# Editing a nanobody against a 4Fe-4S dicluster protein

The target is a 4Fe-4S dicluster domain-containing protein from a Bacillota bacterium.

Target sequence: MIKLQVKPDRCTGCRSCEVACSLVHSGGCLPKEGRLWIEPKENATAFKPHICRQCRRPRCAAACPSGALVPLPEGGARLDPEKCSGCGCCVEACPFGYLRLSSLTNTPLICDLCSDRPGGPACAETCGEKAVVVKEV

Starting nanobody, numbered sequentially like the target: QVQLVESGGGLVQPGGSLRLSCAASGSSFTYDLMGWYRQAPGEQRESVASMDEDGWTRYADSVKGRFTISRDNAKNTVALQMNSLKPEDTAVYYCHADYYDDTYDEMYWGQGTQVTVSS

Predicted structure:
Amino acid sequence: MIKLQVKPDRCTGCRSCEVACSLVHSGGCLPKEGRLWIEPKENATAFKPHICRQCRRPRCAAACPSGALVPLPEGGARLDPEKCSGCGCCVEACPFGYLRLSSLTNTPLICDLCSDRPGGPACAETCGEKAVVVKEV
Amino acid sequence: QVQLVESGGGLVQPGGSLRLSCAASGSSFTYDLMGWYRQAPGEQRESVASMDEDGWTRYADSVKGRFTISRDNAKNTVALQMNSLKPEDTAVYYCHADYYDDTYDEMYWGQGTQVTVSS
Repeated sequence: MIKLQVKPDRCTGCRSCEVACSLVHSGGCLPKEGRLWIEPKENATAFKPHICRQCRRPRCAAACPSGALVPLPEGGARLDPEKCSGCGCCVEACPFGYLRLSSLTNTPLICDLCSDRPGGPACAETCGEKAVVVKEV
Repeated sequence: QVQLVESGGGLVQPGGSLRLSCAASGSSFTYDLMGWYRQAPGEQRESVASMDEDGWTRYADSVKGRFTISRDNAKNTVALQMNSLKPEDTAVYYCHADYYDDTYDEMYWGQGTQVTVSS
């Protein structure tokens, strides 16, 4: 079982992780459609990759009125897009503010740890500074 | 056992300022998120401001520019400086702290402190 660990003091703000994530999940270089994003401090003096914490009791899933976000036993939530109404309740429920809706599908851009990808999380694979790393749990 | 204790609430005139403080005791770990929620009578509890363990902040739109959250990880304290207060800021304010790890996922709440803004 894996999770992602973020080490913001190593992040240079290159945004390769946003591109890699969008290529895996959206099929194109569409950083706004990535399931993570880089937040710069005000004056761009430091950067942080904002990535889903895979909460054991995900508030995003608890807030979903249609049951489209299903919590997983190992943490995080799975999206069933056929049930999603696009209401955005999950976005508001995330206490970290890490969730947003896709402009293409109007569904939440929720990280799945690249579970269907043989190489694992693409964001960690591409991060040369190791600001995003895979953590065994 | 973790306890969160708020202080600093009270009655203030519109345009005034208050500083809320919250101390968490009963644990040695650094919380992943600390912050403030508020609840006015007849309304749902809403997020006001939060700060993660790395100092990254989130504010409700209604308080941006007026409220400032700060945190001392060594003391496990969080504070909310509230300036330019309006009657609509009247609510019970709750300190909130979240701790997440690979086996443990806990949310802690304070008892609340009343903030009243009225002429």

All structures and binding effects here are computed estimates, which only experiments could confirm.

## D to S at position 32, Y to Q at 100, T to Y at 103

In the binder's CDR1, D32 forms a salt bridge with target R53 and lies against target F96. In CDR3, Y100 contacts target C55 and F96, while T103 grazes target R56.

The mutant ranks higher and becomes the parent sequence, the basis for further edits. S32 and Q100 keep the F96 contacts, and the backbone of Y103 hydrogen-bonds to R56. The gain comes despite a lost salt bridge, and this comparison cannot apportion it among the edits.

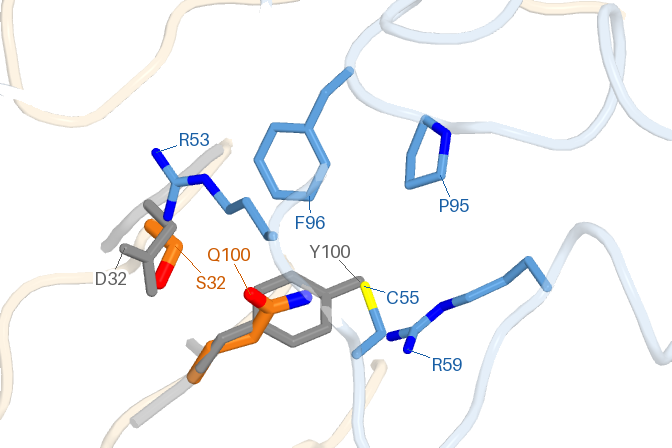
Y to Q at position 100 and D to S at 32 (old side chains gray, new orange), with target R53, C55 and F96 in blue. Each close-up shows one of several predicted models, with close polar atoms joined by dashes; only those that persist from model to model count as bonds in the text.

## E to I at position 53, Q to E at 100, D to W at 105

Binder E53 pairs with target R53, Q100 touches target F96, and D105 hydrogen-bonds to the target backbone at R56 and R57 while pairing with R59.

Predicted affinity is much lower, so the edits are dropped. The mutant cannot be placed reliably on the target. Removing two acids from an arginine-rich surface is a plausible cause.

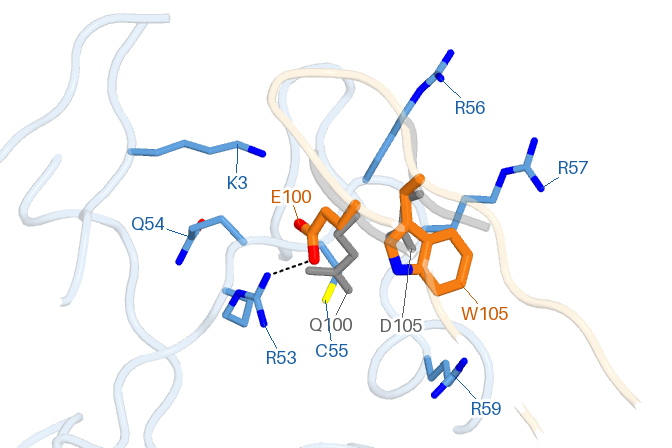
D to W at position 105 and Q to E at 100, with target R53, R56, R57 and R59.

## D to L at position 54, T to D at 57, Y to E at 103

Binder D54 brushes target P8, T57 has no persistent partner, and the Y103 backbone bonds to target R56.

This mutant comes out behind in the prediction and is set aside. L54 finds no stable contact, the D57 backbone bonds to target K48, and E103 keeps the R56 bond. Binder Q100 shifts from target F96 to C55, and binder D52 loses its salt bridge to K48, either of which may contribute.

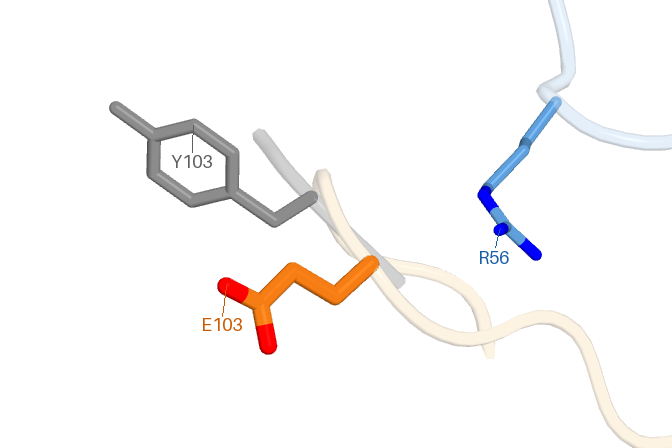
Y to E at position 103, beside target R56.

## M to E at position 107

Binder M107, in CDR3, rests against target R59.

The ranking is essentially unchanged, and the parent sequence keeps methionine. E107 forms a salt bridge with R59, apparently worth about as much as the packing it replaces.

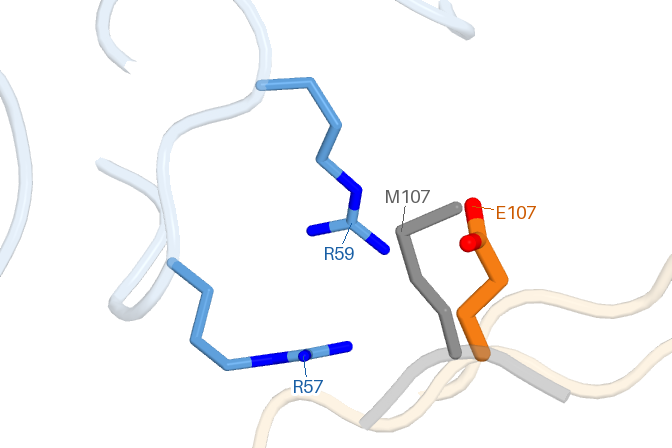
M to E at position 107, with target R57 and R59.

## D to Q at position 52

Binder D52, in CDR2, makes a salt bridge with target K48.

The calculation strongly disfavors the edit, so D52 stays. Q52 hydrogen-bonds to target K48, R53 and Y98 and touches F96. These added contacts seem unable to replace a short, negatively charged side chain beside the lysine.

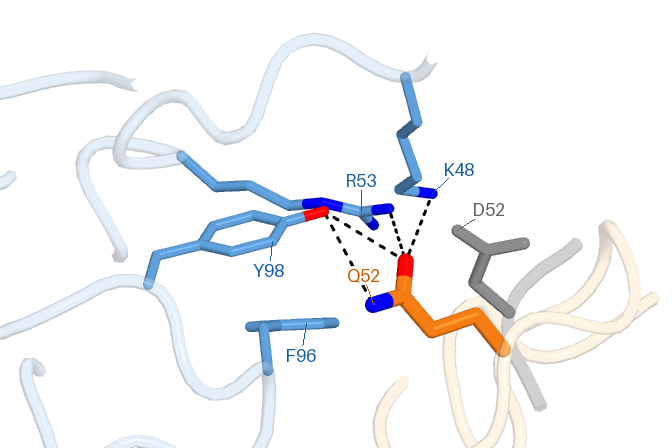
D to Q at position 52, with target K48, R53, F96 and Y98.

## D to Q at position 98

Binder D98, in CDR3, pairs its charge with target R59.

Predicted affinity is higher, and Q98 enters the parent sequence. It trades the salt bridge for contact with target F96. Binder W56 gains contacts with target P8, H50 and the E39 backbone, while binder Y103 loses its bond to target R56. A neutral residue may suit this position because a charge is costly to shield from water near a nonpolar ring.

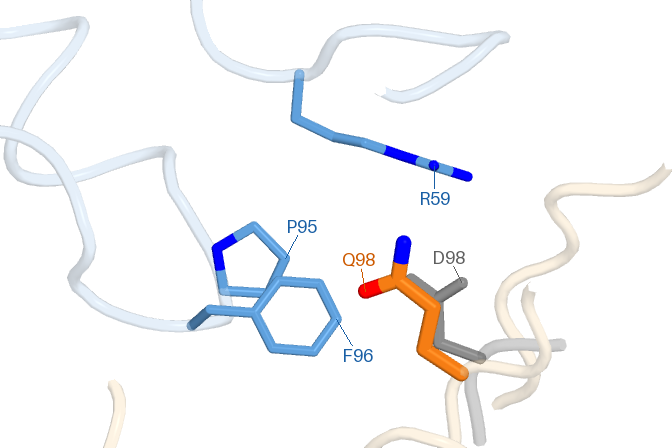
D to Q at position 98, with target R59, P95 and F96.

## S to W at position 50

Binder S50, in CDR2, only just reaches target P95.

The mutant ranks far lower and is discarded. W50 makes no lasting target contact, and binder W56 loses the contacts it has just gained. The bulky ring probably disturbs the seating of CDR2.

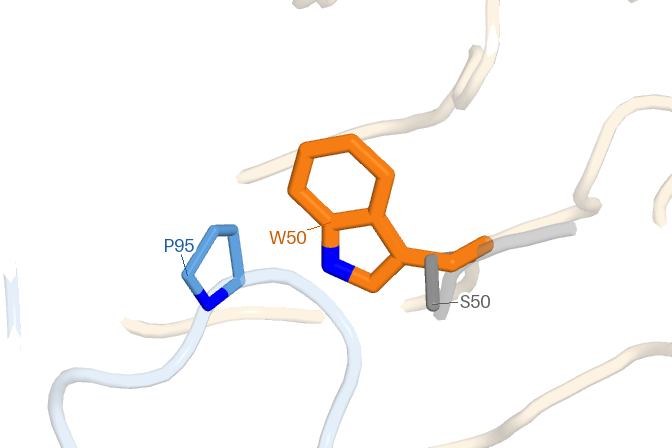
S to W at position 50, near target P95.

## S to D at position 32, L to P at 33, Q to D at 98

All three binder residues touch target F96, and L33 also meets target P95.

Together the edits are expected to hurt greatly, and none is kept. No dependable bound structure emerges. Two acids return near a nonpolar patch and proline restricts the backbone, but their effects cannot be separated here.

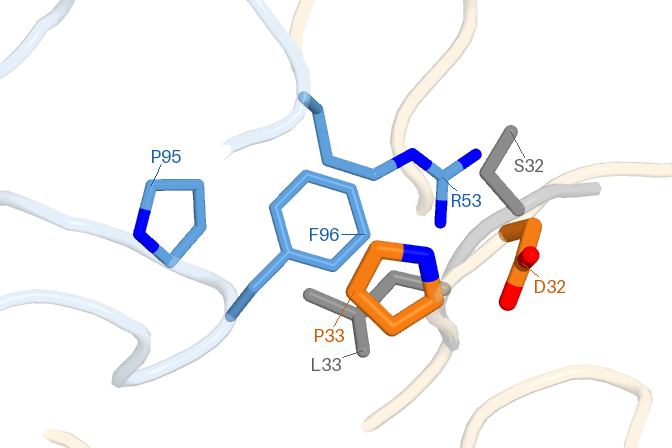
S to D at position 32 and L to P at 33, overlaid on the parent's pose, with target R53, P95 and F96.

## S to D at position 32

Binder S32 sits against target F96, and this edit alone restores the starting residue.

The mutant comes out far behind in the prediction, so serine stays. D32 regains its salt bridge with target R53 and still touches F96. However, binder Q100 loses its contacts with both, and binder D102 loses its salt bridge to target K135. Aspartate may compete with Q100 for R53 and so unsettle CDR3.

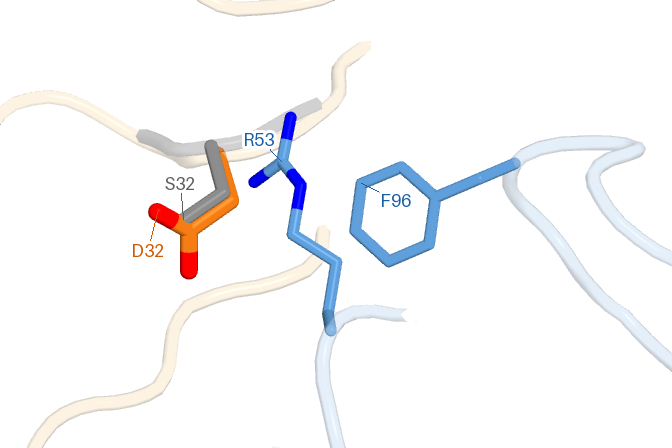
S to D at position 32, with target R53 and F96.

## D to K at position 102

Binder D102 pairs with target K135, touches target V137 and bonds through its backbone to target R56.

The charge reversal lowers predicted affinity and is not retained. K102 merely skims R56, and binder Q100 loses its hydrogen bond to target R53. Replacing attraction to K135 with repulsion is the likely cost.

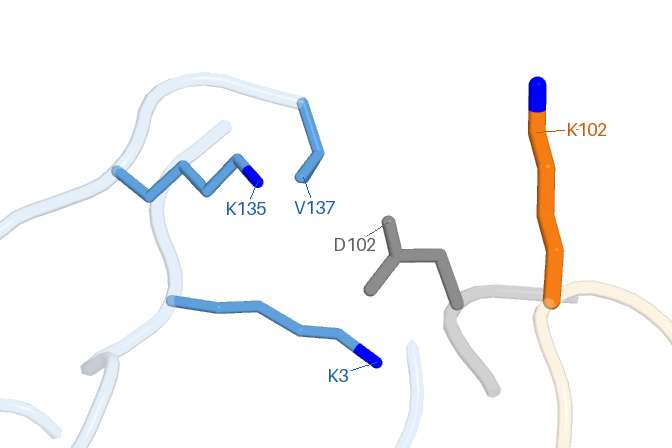
D to K at position 102, with target K3, K135 and V137.

## L to Q at position 33, R to I at 58, Y to R at 103

Binder L33 covers target P95 and F96, R58 lies against target F96 and G97, and Y103 lightly contacts target R56 and V137.

This combination ranks much lower, leaving the parent sequence unchanged. Q33 retains only F96 and I58 only G97, although the R103 backbone bonds to R56. Thinner packing over the target's P95 to G97 loop may be responsible.

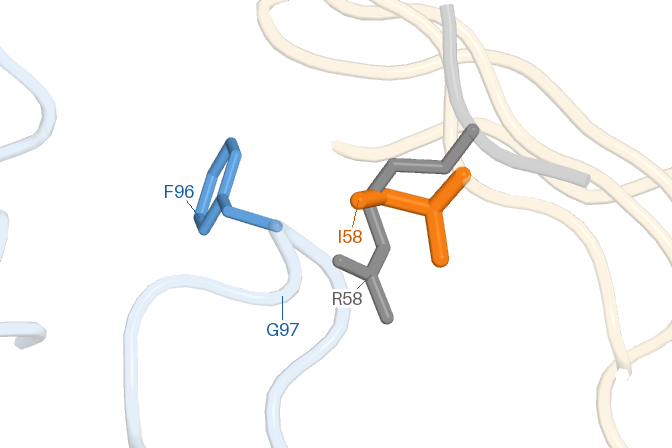
R to I at position 58, with target F96 and G97.

## Q to Y at position 100, D to E at 105, M to L at 107

Binder Q100 bonds to target R53 and touches F96. D105 engages target R56, R57 and R59, while M107 contacts target R59 and P95.

The mutant is heavily disfavored by the calculation and is dropped. Y100 leaves F96 to hydrogen-bond with target K3 and the backbone of R53 and Q54. E105 still bonds to the target backbone but lacks the R59 salt bridge, L107 misses P95, and binder E106 loses its pairing with target R57. Together, these changes suggest that CDR3 depends on precise side-chain length and shape.

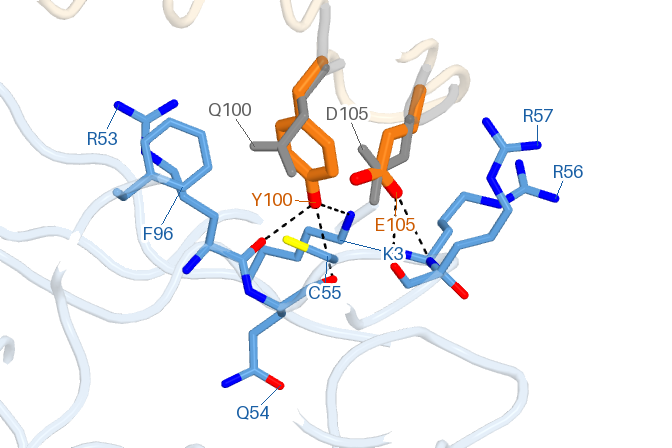
D to E at position 105 and Q to Y at 100, with target K3, R53, R56, R57 and F96.

## S to L at position 32

The binder's small, polar S32 contacts the target's nonpolar F96.

With leucine, predicted affinity is far lower, and S32 remains. The modelled placement is too uncertain to supply contacts. Since aspartate also fares poorly, the site may have room only for a very small side chain.

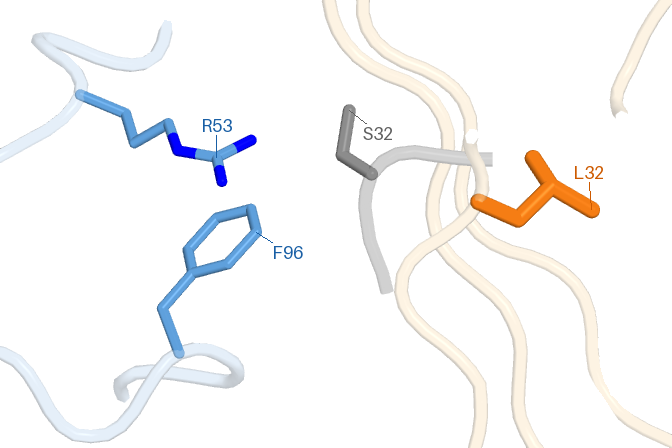
S to L at position 32, with target R53 and F96.

## S to Y at position 32, E to D at 53, W to K at 56

Binder S32 touches target F96, and E53 pairs with target R53. W56 spreads across target P8, E39, K41, A46, F47, K48 and H50.

These edits are expected to hurt severely and are not carried forward. No trustworthy binding arrangement is found. Losing the broad tryptophan surface and crowding position 32 are both plausible causes.

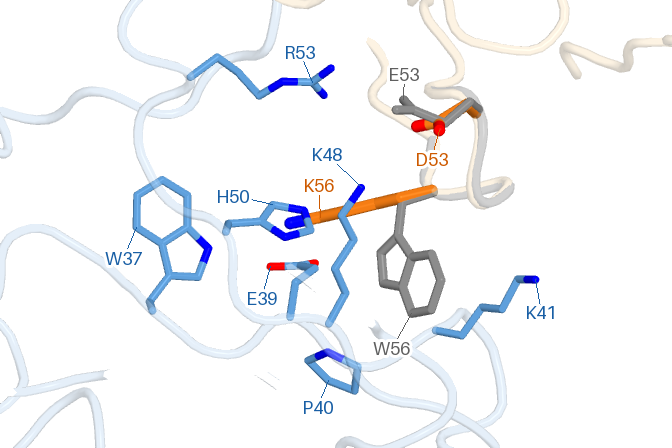
W to K at position 56 and E to D at 53, overlaid on the parent's pose, with target E39, K41, K48, H50 and R53.

## Q to V at position 98

Binder Q98 lies against target F96.

The mutant comes out ahead in the prediction, and valine is kept. V98 contacts target P95 instead. The progression from aspartate through glutamine to valine suggests that this position prefers a less polar side chain.

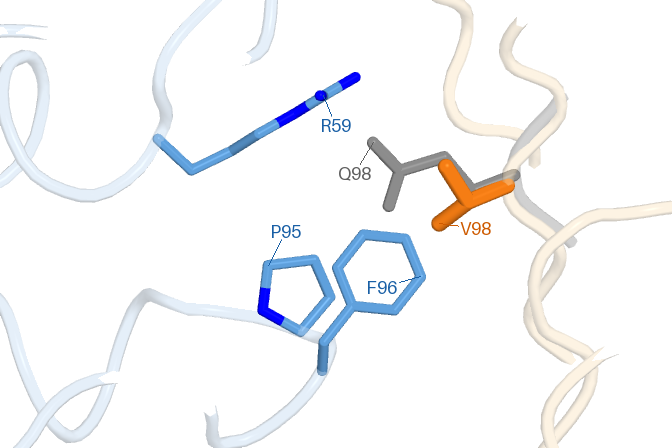
Q to V at position 98, with target R59, P95 and F96.

## The resulting design and what the target wants

The best design ranks far higher than the starting nanobody. It carries D to S at position 32, D to V at 98, Y to Q at 100 and T to Y at 103.

Final sequence: QVQLVESGGGLVQPGGSLRLSCAASGSSFTYSLMGWYRQAPGEQRESVASMDEDGWTRYADSVKGRFTISRDNAKNTVALQMNSLKPEDTAVYYCHAVYQDDYYDEMYWGQGTQVTVSS

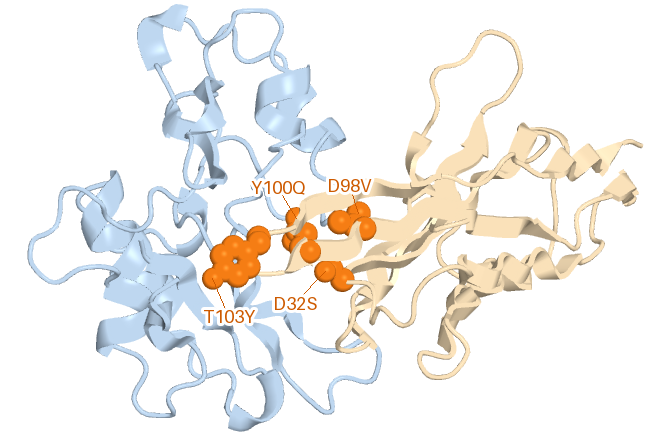
The whole final complex, with the target pale blue, the binder pale orange and side chains that differ from the start as orange spheres.

The predictions favor uncharged side chains around target P95 and F96: a small serine at binder position 32, leucine at 33, a compact nonpolar valine at 98 and a glutamine at 100 that also bonds to target R53. Binder R58 and M107 add contacts along this loop, while W56 lays a broad aromatic surface against a second patch.

Around these patches, the favored design places acids opposite the target's basic residues: D52 and D54 at target K48, E53 at target R53, D102 at target K135, D105 at target R59 and E106 at target R57. Single edits support the choices at binder positions 32, 50, 52, 98 and 102, and show that 107 tolerates glutamate. The other choices rest on modelled contacts and combined edits.

The calculations disfavor aspartate or bulk at binder position 32, tryptophan at 50, glutamine at 52, aspartate at 98 and lysine at 102. A salt bridge alone does not justify an acid: at both 32 and 98, predicted affinity is higher with a suitable neutral residue.